Side-chain substitutions in a minibinder against bacterial calpastatin

The starting design is a helical minibinder of 68 residues with no reliably predicted position on its target, a bacterial calpastatin or possibly one domain of it. All structures and substitution effects here come from computational prediction, not measurement.

Target sequence: MKQNPILTNESNNGTHTDKYNLQRFLDAQSHYYEQALQEVQNGYKSSHWIWFIFPQLATLGHSYNAKYYGISGYDEAEAYLKHPVLGSRLRTITKALLTHTDMNVVNIFGGIDAMKVCSCMTLFDAVLPDDVFQEVLDKFYNGKYDKKTLDYM

Starting binder: MTLTREFEDKSRKHAERFARRNGKTPEEYQEAVRNPGALSPDTRSSLEALLILMSRFAARYGARIAAQ

Co-folded model of the target and the binder:
């Protein structure tokens, strides 16, 4: 797969284009996004990618990955969603989740990771209401927000 | 779109989501805000979350507007 050298080089060579270091998500996702998408499409998460595929606020977690891939607040979540690659990927995998009709998200993600997905959907629904993130909350979480995300964002 | 219009649009969308999810008319939403104790625990929890979100929106858009 060929990279676009202009985007790669200019981003790396000192433009002021990555205030939040969103590159950390691109780096992790380069190895895991297609696998994560396939697992979500198949209805069973079998490998470890939750923190950088369905990111949540940094204040919600204590592990290295929860801190490193933690979103700092509303403004970073907005930048993430506006990012042409990261926003597109998040919407695509969220839509893949929505294709499931008679499944409990705990059976897809496990209990802990299902809570992280709720946190992620809450955060991005605040940034972009009336979109796919709201649909996940309605379909799989009985319309309930993650209150901790609302408190800290 | 102006920041004021963006704030109003996002606020309206979140309030409309609450109303759709809970089967409320605008009048019923206003009564729920005035008397949350009459709501079921699930509906009251959902209203509380909406009000927290609205408070965070007001604070964030107020700061953005002041910085213009």
């Amino acid at each position: 797969m060929k990279q676009n050298p202009i985007l790669t080089n200019e981003s790396n060579n000192g433009t002021h284009t990555d205030k939040y270091n969103l590159q950390r998500f691109l780096d992790a996702q380069s190895h895991y996004y297609e696998q994560a998408l396939q697992e979500v499409q198949n209805g069973y998460k079998s490998s470890h990618w939750i923190w950088f595929i369905f990111p949540q606020l940094a204040t919600l977690g204590h592990s290295y990955n929860a801190k490193y891939y933690g979103i700092s607040g509303y403004d970073e979540a907005e930048a993430y969603l506006k990012h042409p690659v990261l926003g597109s990927r998040l919407r695509t995998i969220t839509k893949a989740l929505l294709t499931h009709t008679d499944m409990n998200v705990v059976n897809i993600f496990g209990g802990i990771d299902a809570m992280k997905v709720c946190s992620c959907m809450t955060l991005f629904d605040a940034v972009l209401p009336d979109d796919v993130f709201q649909e996940v909350l309605d379909k799989f979480y009985n319309g309930k927000y993650d209150k901790k995300t609302l408190d800290y964002m | 779109m102006t920041l004021t219009r963006e704030f109003e649009d996002k606020s309206r969308k979140h309030a409309e989501r609450f109303a759709r999810r809970n089967g409320k008319t605008p009048e019923e939403y206003q009564e729920a805000v005035r008397n949350p104790g009459a709501l079921s625990p699930d509906t009251r929890s959902s209203l509380e979350a909406l009000l927290i979100l609205m408070s965070r929106f007001a604070a964030r858009y107020g700061a953005r507007i002041a910085a213009q």

Each candidate carries substitutions in the binder and is compared with the running best from which it is made, initially the starting design.

The K10W+R60Y+R64I candidate looks, in prediction, like a worse binder than the running best. Three positive charges on helices 1 and 3 give way to more hydrophobic side chains, but neither design sits definitely enough for contacts to explain the result.

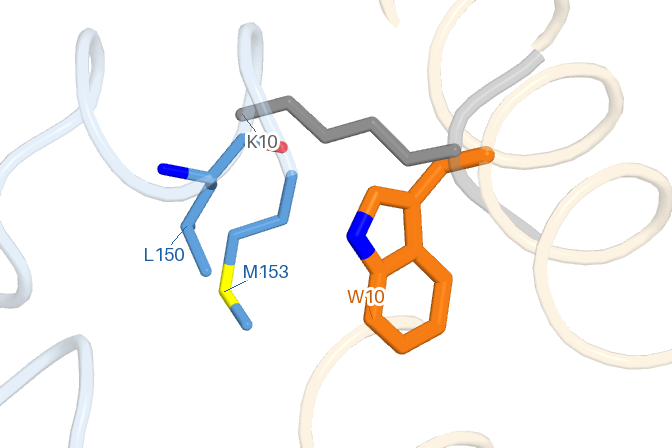
K10W near target L150 and M153, with the old binder laid onto the new pose, the old side chain gray, the new one orange and target residues blue. Throughout, dashed lines are the polar contacts of just the one model drawn; the description keeps to bonds found in a majority of the models.

If L53Q is engineered into this binder, the target is expected to find it a looser partner. A hydrophobic position on helix 3 turns polar, though its contacts are uncertain both before and after.

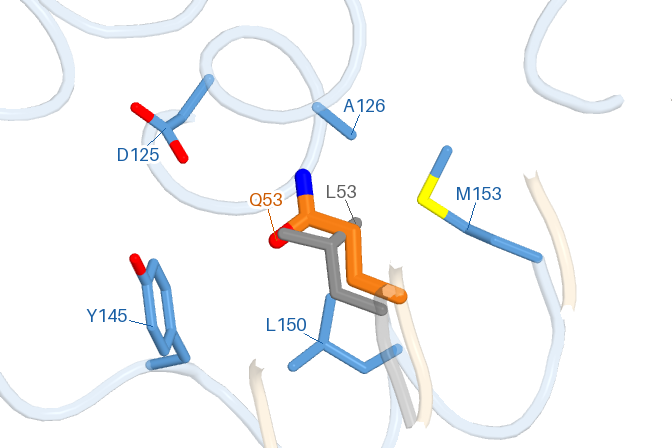
L53Q among target D125, A126, Y145, L150 and M153.

With I52E, interaction with the target is predicted to be disfavoured. A charge on helix 3 could be costly to bury, but without a settled pose that is conjecture.

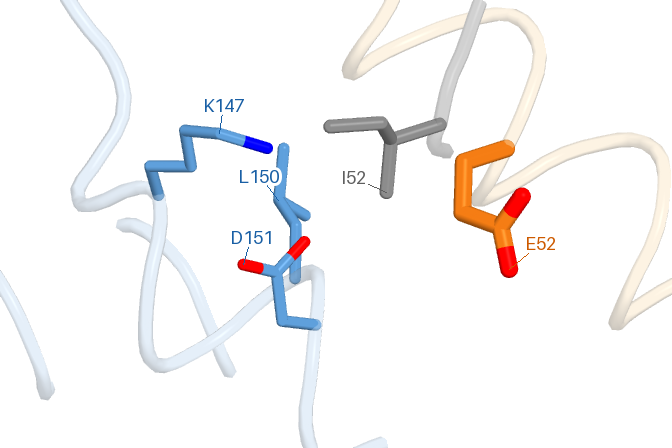
I52E beside target K147, L150 and D151.

The K10A substitution reduces predicted affinity. Helix 1 loses a long, positive side chain, and the binder's placement remains too uncertain to say why that matters.

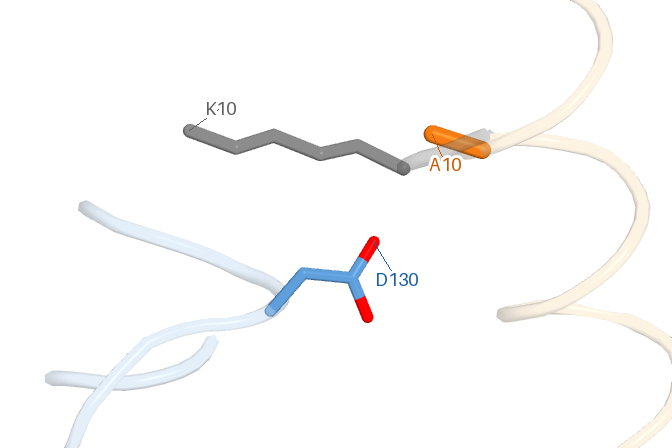
K10A near target D130, with the old binder overlaid on the new pose.

The R21G+E48W+I52W candidate is modelled as a worse binder than the running best. It puts a flexible glycine in helix 1 and two bulky rings on helix 3. No dependable contacts emerge, and the blame cannot be divided.

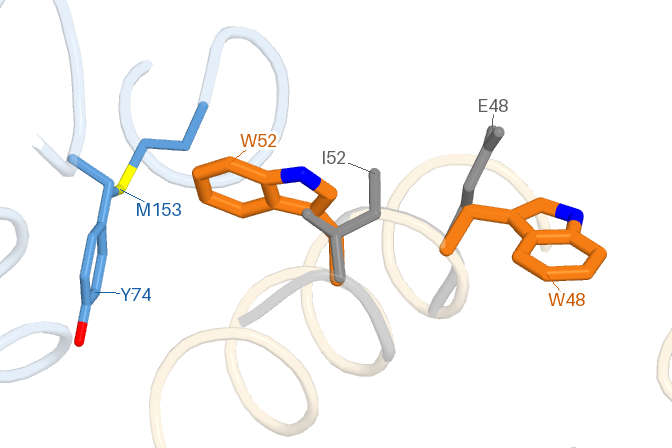
I52W and E48W near target Y74 and M153, with the old binder overlaid on the new pose.

If F57G is introduced, the expected result is a looser partner. Glycine removes a hydrophobic ring and may destabilise helix 3, though there is no reliable pose to support either explanation.

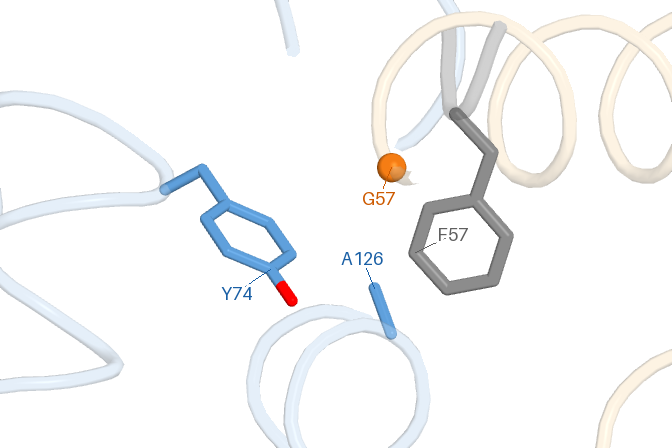
F57G beside target Y74 and A126.

Under E48R, the computed interaction is disfavoured. This charge reversal on helix 3 leaves the placement unresolved and the loss unexplained. The starting design remains the running best.

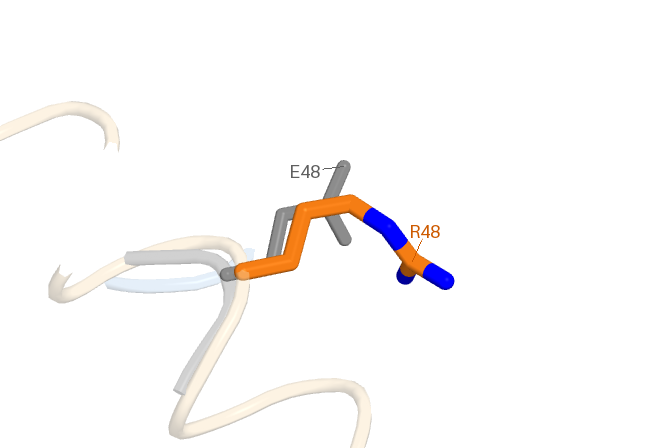
E48R, with the old binder overlaid on the new pose and no target residue near enough to draw.

The R56K substitution enhances predicted affinity. The binder now takes a definite position, with K56 on helix 3 hydrogen bonding to the backbone of target D151. Since the charge is unchanged, lysine's compact amine may simply fit better than arginine's broad guanidinium group. R56K is carried forward.

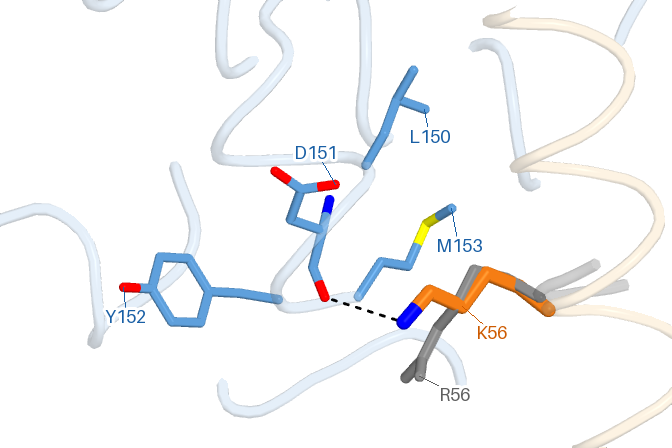
R56K beside target L150, D151, Y152 and M153.

The E6R+L53W+R60I candidate is predicted to be a far worse binder than the running best. Beforehand, binder E6 lies near the like charge of target E78, L53 nestles against target A126, Y145 and L150, and R60 rests on target Y74 while forming a salt bridge with target D75. Afterwards the defined pose is gone. Tryptophan may be too large for the leucine's site, but its effect is not isolated. None of the three is kept.

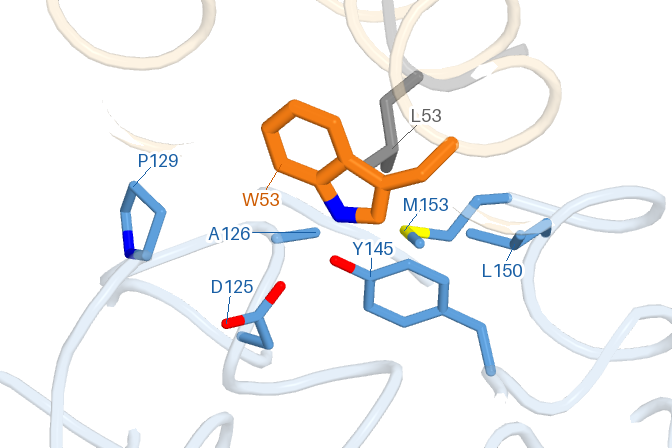
L53W among target D125, A126, P129, Y145, L150 and M153.

If F57L is engineered in, the target is predicted to find the binder a far tighter partner. Both side chains reach from helix 3 to target Y74, so the smaller, more adaptable leucine perhaps lets the helix seat better. Elsewhere, binder R17 trades its salt bridge with target D125 for a hydrogen bond to the backbone of target G143, and binder R60 adds packing against target D75. F57L joins the running best.

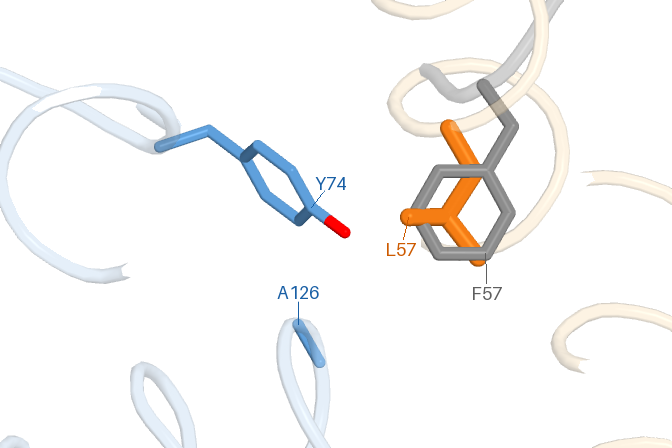
F57L beside target Y74 and A126.

With R5E+R17H+R60I, the modelled interaction is favoured. On helix 1, position 5 makes no lasting target contact in either form. Binder R17 touches target Q134, pairs with target D138 and hydrogen bonds to target Y145 and the G143 backbone. H17 keeps the packing and hydrogen bonds to target Q134 and D138, while binder R21 gains a hydrogen bond to target N142.

On helix 3, I60 gives up the contacts with target D75 but still covers target Y74. A compact polar ring at 17 and a hydrophobic side chain at 60 could each help, but neither can be credited alone. All three substitutions are carried forward.

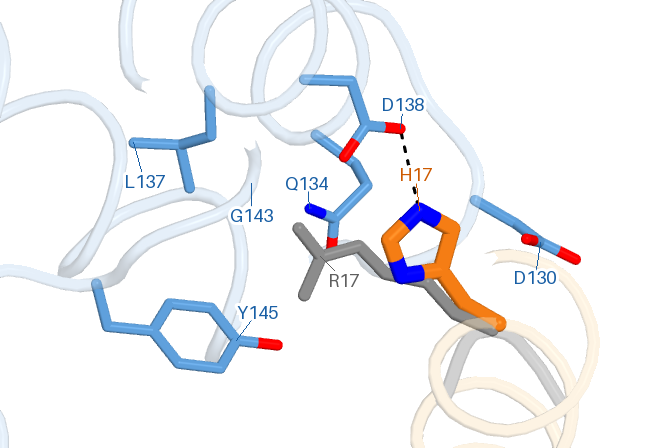
R17H among target D130, Q134, L137, D138, G143 and Y145.

The Y61F substitution is roughly neutral for predicted affinity. Y61 on helix 3 only grazes target Y74 and E78, whereas phenylalanine packs against that tyrosine. However, binder K10 loses its hydrogen bond to target Y74 and its salt bridge with target E78, which may cancel the gain. Y61 stays.

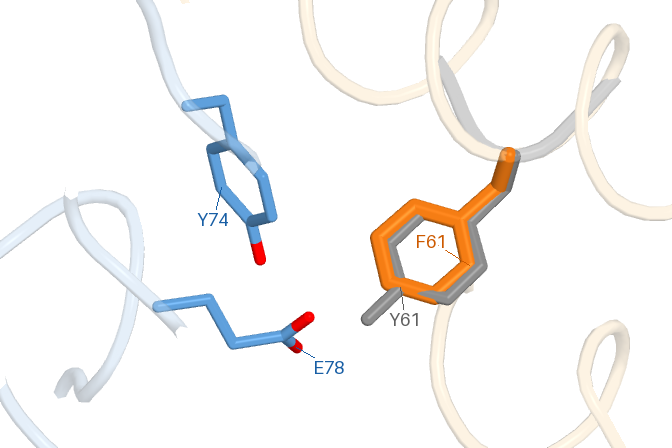
Y61F beside target Y74 and E78.

The K13E+L53I+R64Y candidate looks worse than the running best in prediction. On helix 1, E13 retains the lysine's contact with target P129 but not target D130, possibly through charge repulsion. I53 still meets target Y145 and L150 but misses target A126. Y64 packs against and hydrogen bonds to target D75, replacing salt bridges to target D75 and E78. Binder A49 gains packing with target Y145, and binder H17 loses its hydrogen bond to target Q134. Any of these losses could contribute, and the candidate is set aside.

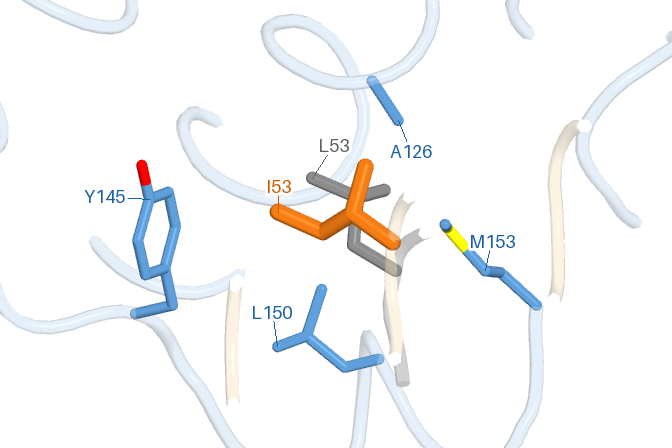
L53I among target A126, Y145, L150 and M153.

If K56F is introduced, the binder is expected to be a looser partner. Lysine lies against target D151 and M153 and hydrogen bonds to the former's backbone. Phenylalanine touches target Y74 and M153 but cannot donate that bond, and new packing between binder R21 and target N142 apparently does not compensate. K56 stays.

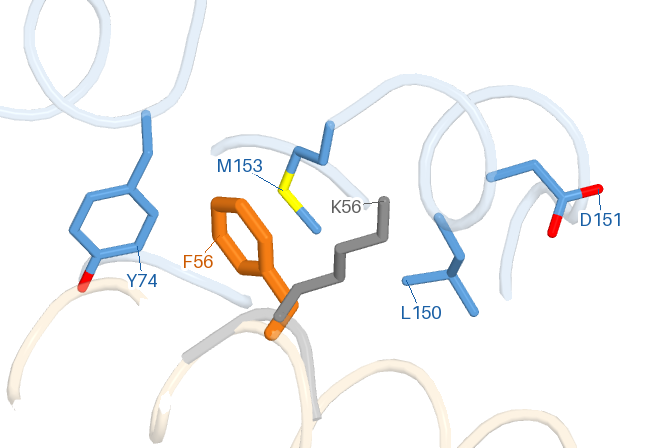
K56F among target Y74, L150, D151 and M153.

Under D42E, the predicted interaction is essentially unaffected. Either acid on helix 3 forms a salt bridge with target K144, suggesting that charge matters more than length here. Binder R21 also gains packing against target N142, but the running best is unchanged.

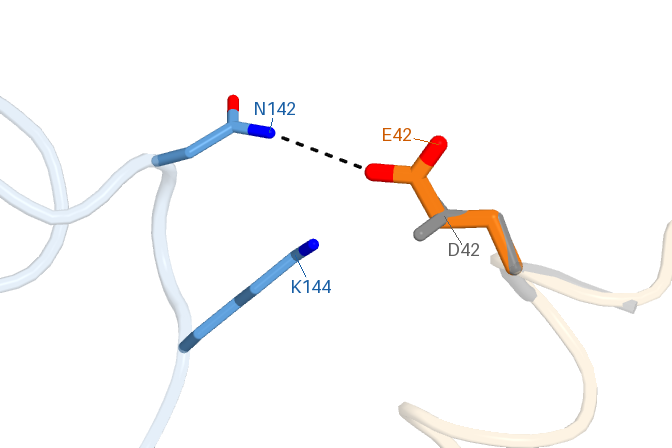
D42E beside target N142 and K144.

The R20Q substitution is about neutral for computed affinity. R20 on helix 1 forms a salt bridge with target D130, while glutamine finds no steady partner. The bridge seems to contribute little, as is common when water competes for the charges. R20 stays.

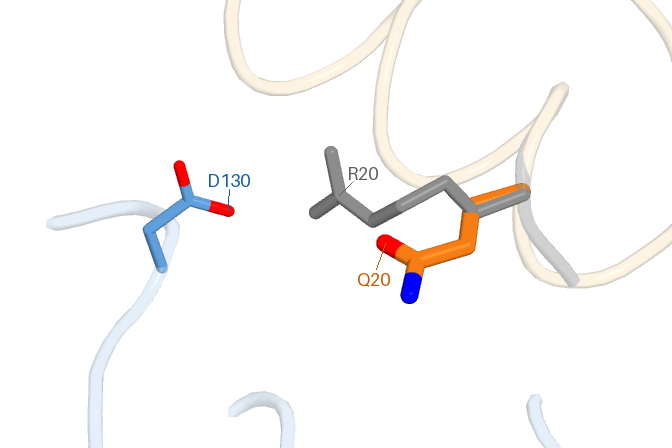
R20Q near target D130.

The H17N+A49I+R64H candidate is modelled as a worse binder than the running best. N17 keeps only the hydrogen bond to target Q134, and H64 offers a hydrogen bond to target D75 in place of arginine's salt bridges. On helix 3, I49 presses against target Y145, which alanine only brushes.

Elsewhere, binder H14 gains packing and a hydrogen bond to the backbone at target A126, but binder R21 loses its hydrogen bonding to target N142, and binder D42 its bridge to target K144. The polar losses plausibly outweigh the gains, though no single substitution can be blamed. None is kept.

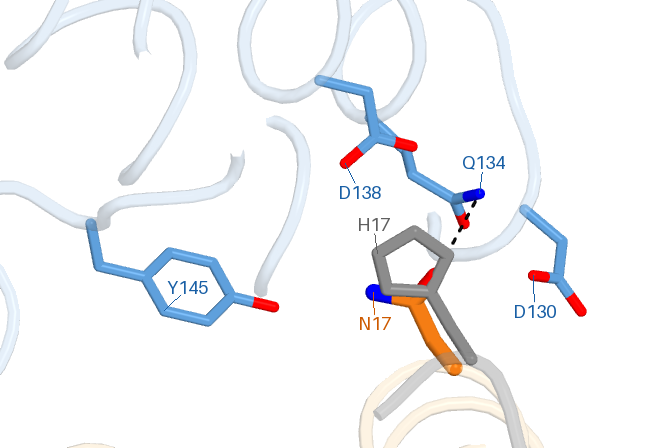
H17N among target D130, Q134, D138 and Y145.

If R20E is engineered in, the target is predicted to find the binder much the same partner. The bridge to target D130 again disappears with nothing in its place. Even charge reversal is tolerated, which suggests that position 20 is peripheral. The running best stands.

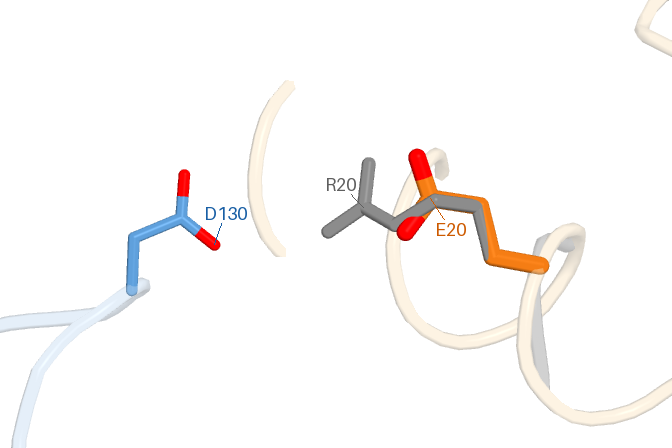
R20E near target D130.

With A49L, the modelled interaction is largely unaffected. Alanine skims target Y145 and L150, while leucine packs against both and against target K147. Binder R21 adds packing with target N142, and the backbone of binder D42 hydrogen bonds to target K144. These added contacts do not explain the flat result, and A49 stays.

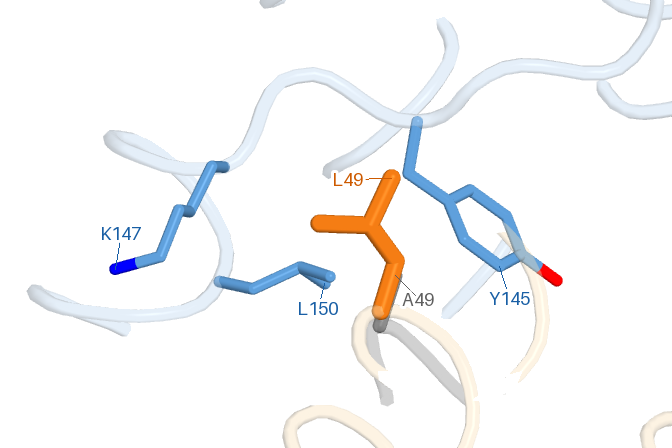
A49L beside target Y145, K147 and L150.

The best design overall is R5E+R17H+R56K+F57L+R60I, which has a confidently modelled interface and is predicted to bind far better than the start.

Its sequence: MTLTEEFEDKSRKHAEHFARRNGKTPEEYQEAVRNPGALSPDTRSSLEALLILMSKLAAIYGARIAAQ

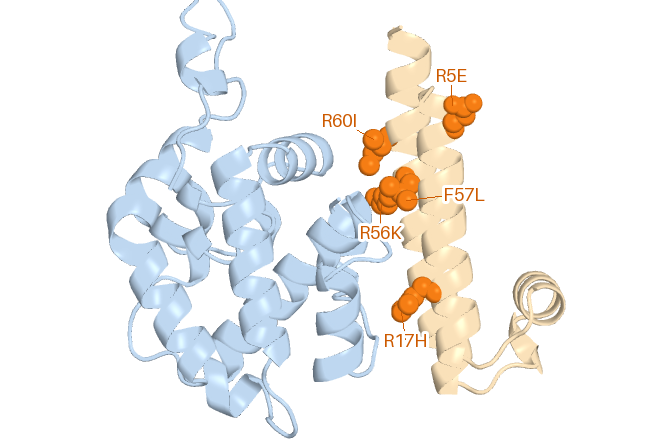
The whole complex, with the target pale blue, the binder pale orange and side chains that differ from the start as orange spheres.

The predictions favour a binder whose helix 3 presents medium-sized aliphatic side chains: I52 against target K147 and L150, L53 against target A126, Y145 and L150, and L57 and I60 against target Y74. The clearest single-substitution evidence supports leucine at 57 and lysine at 56, whose amine reaches the backbone of target D151. Complementary charges flank this patch, with either acid at 42 for target K144 and arginine at 64 for target D75 and E78, although 64 is only ever varied in combination.

On helix 1, the favoured face is polar. Binder K10 meets target Y74, E78 and the V127 backbone, binder K13 and H14 lie against target P129, binder H17 bonds to target Q134 and D138, and binder R21 engages target D138 and N142.

The predictions argue against alanine at 10, arginine at 48, glutamate at 52, glutamine at 53 and glycine at 57, all judged without a settled pose, and against phenylalanine at 56. More tentatively, they discourage reshaping L53 or replacing R64. Extra packing at 49 or 61 and the salt bridge at 20 make little predicted difference, so a visible contact is not enough to show that a side chain helps.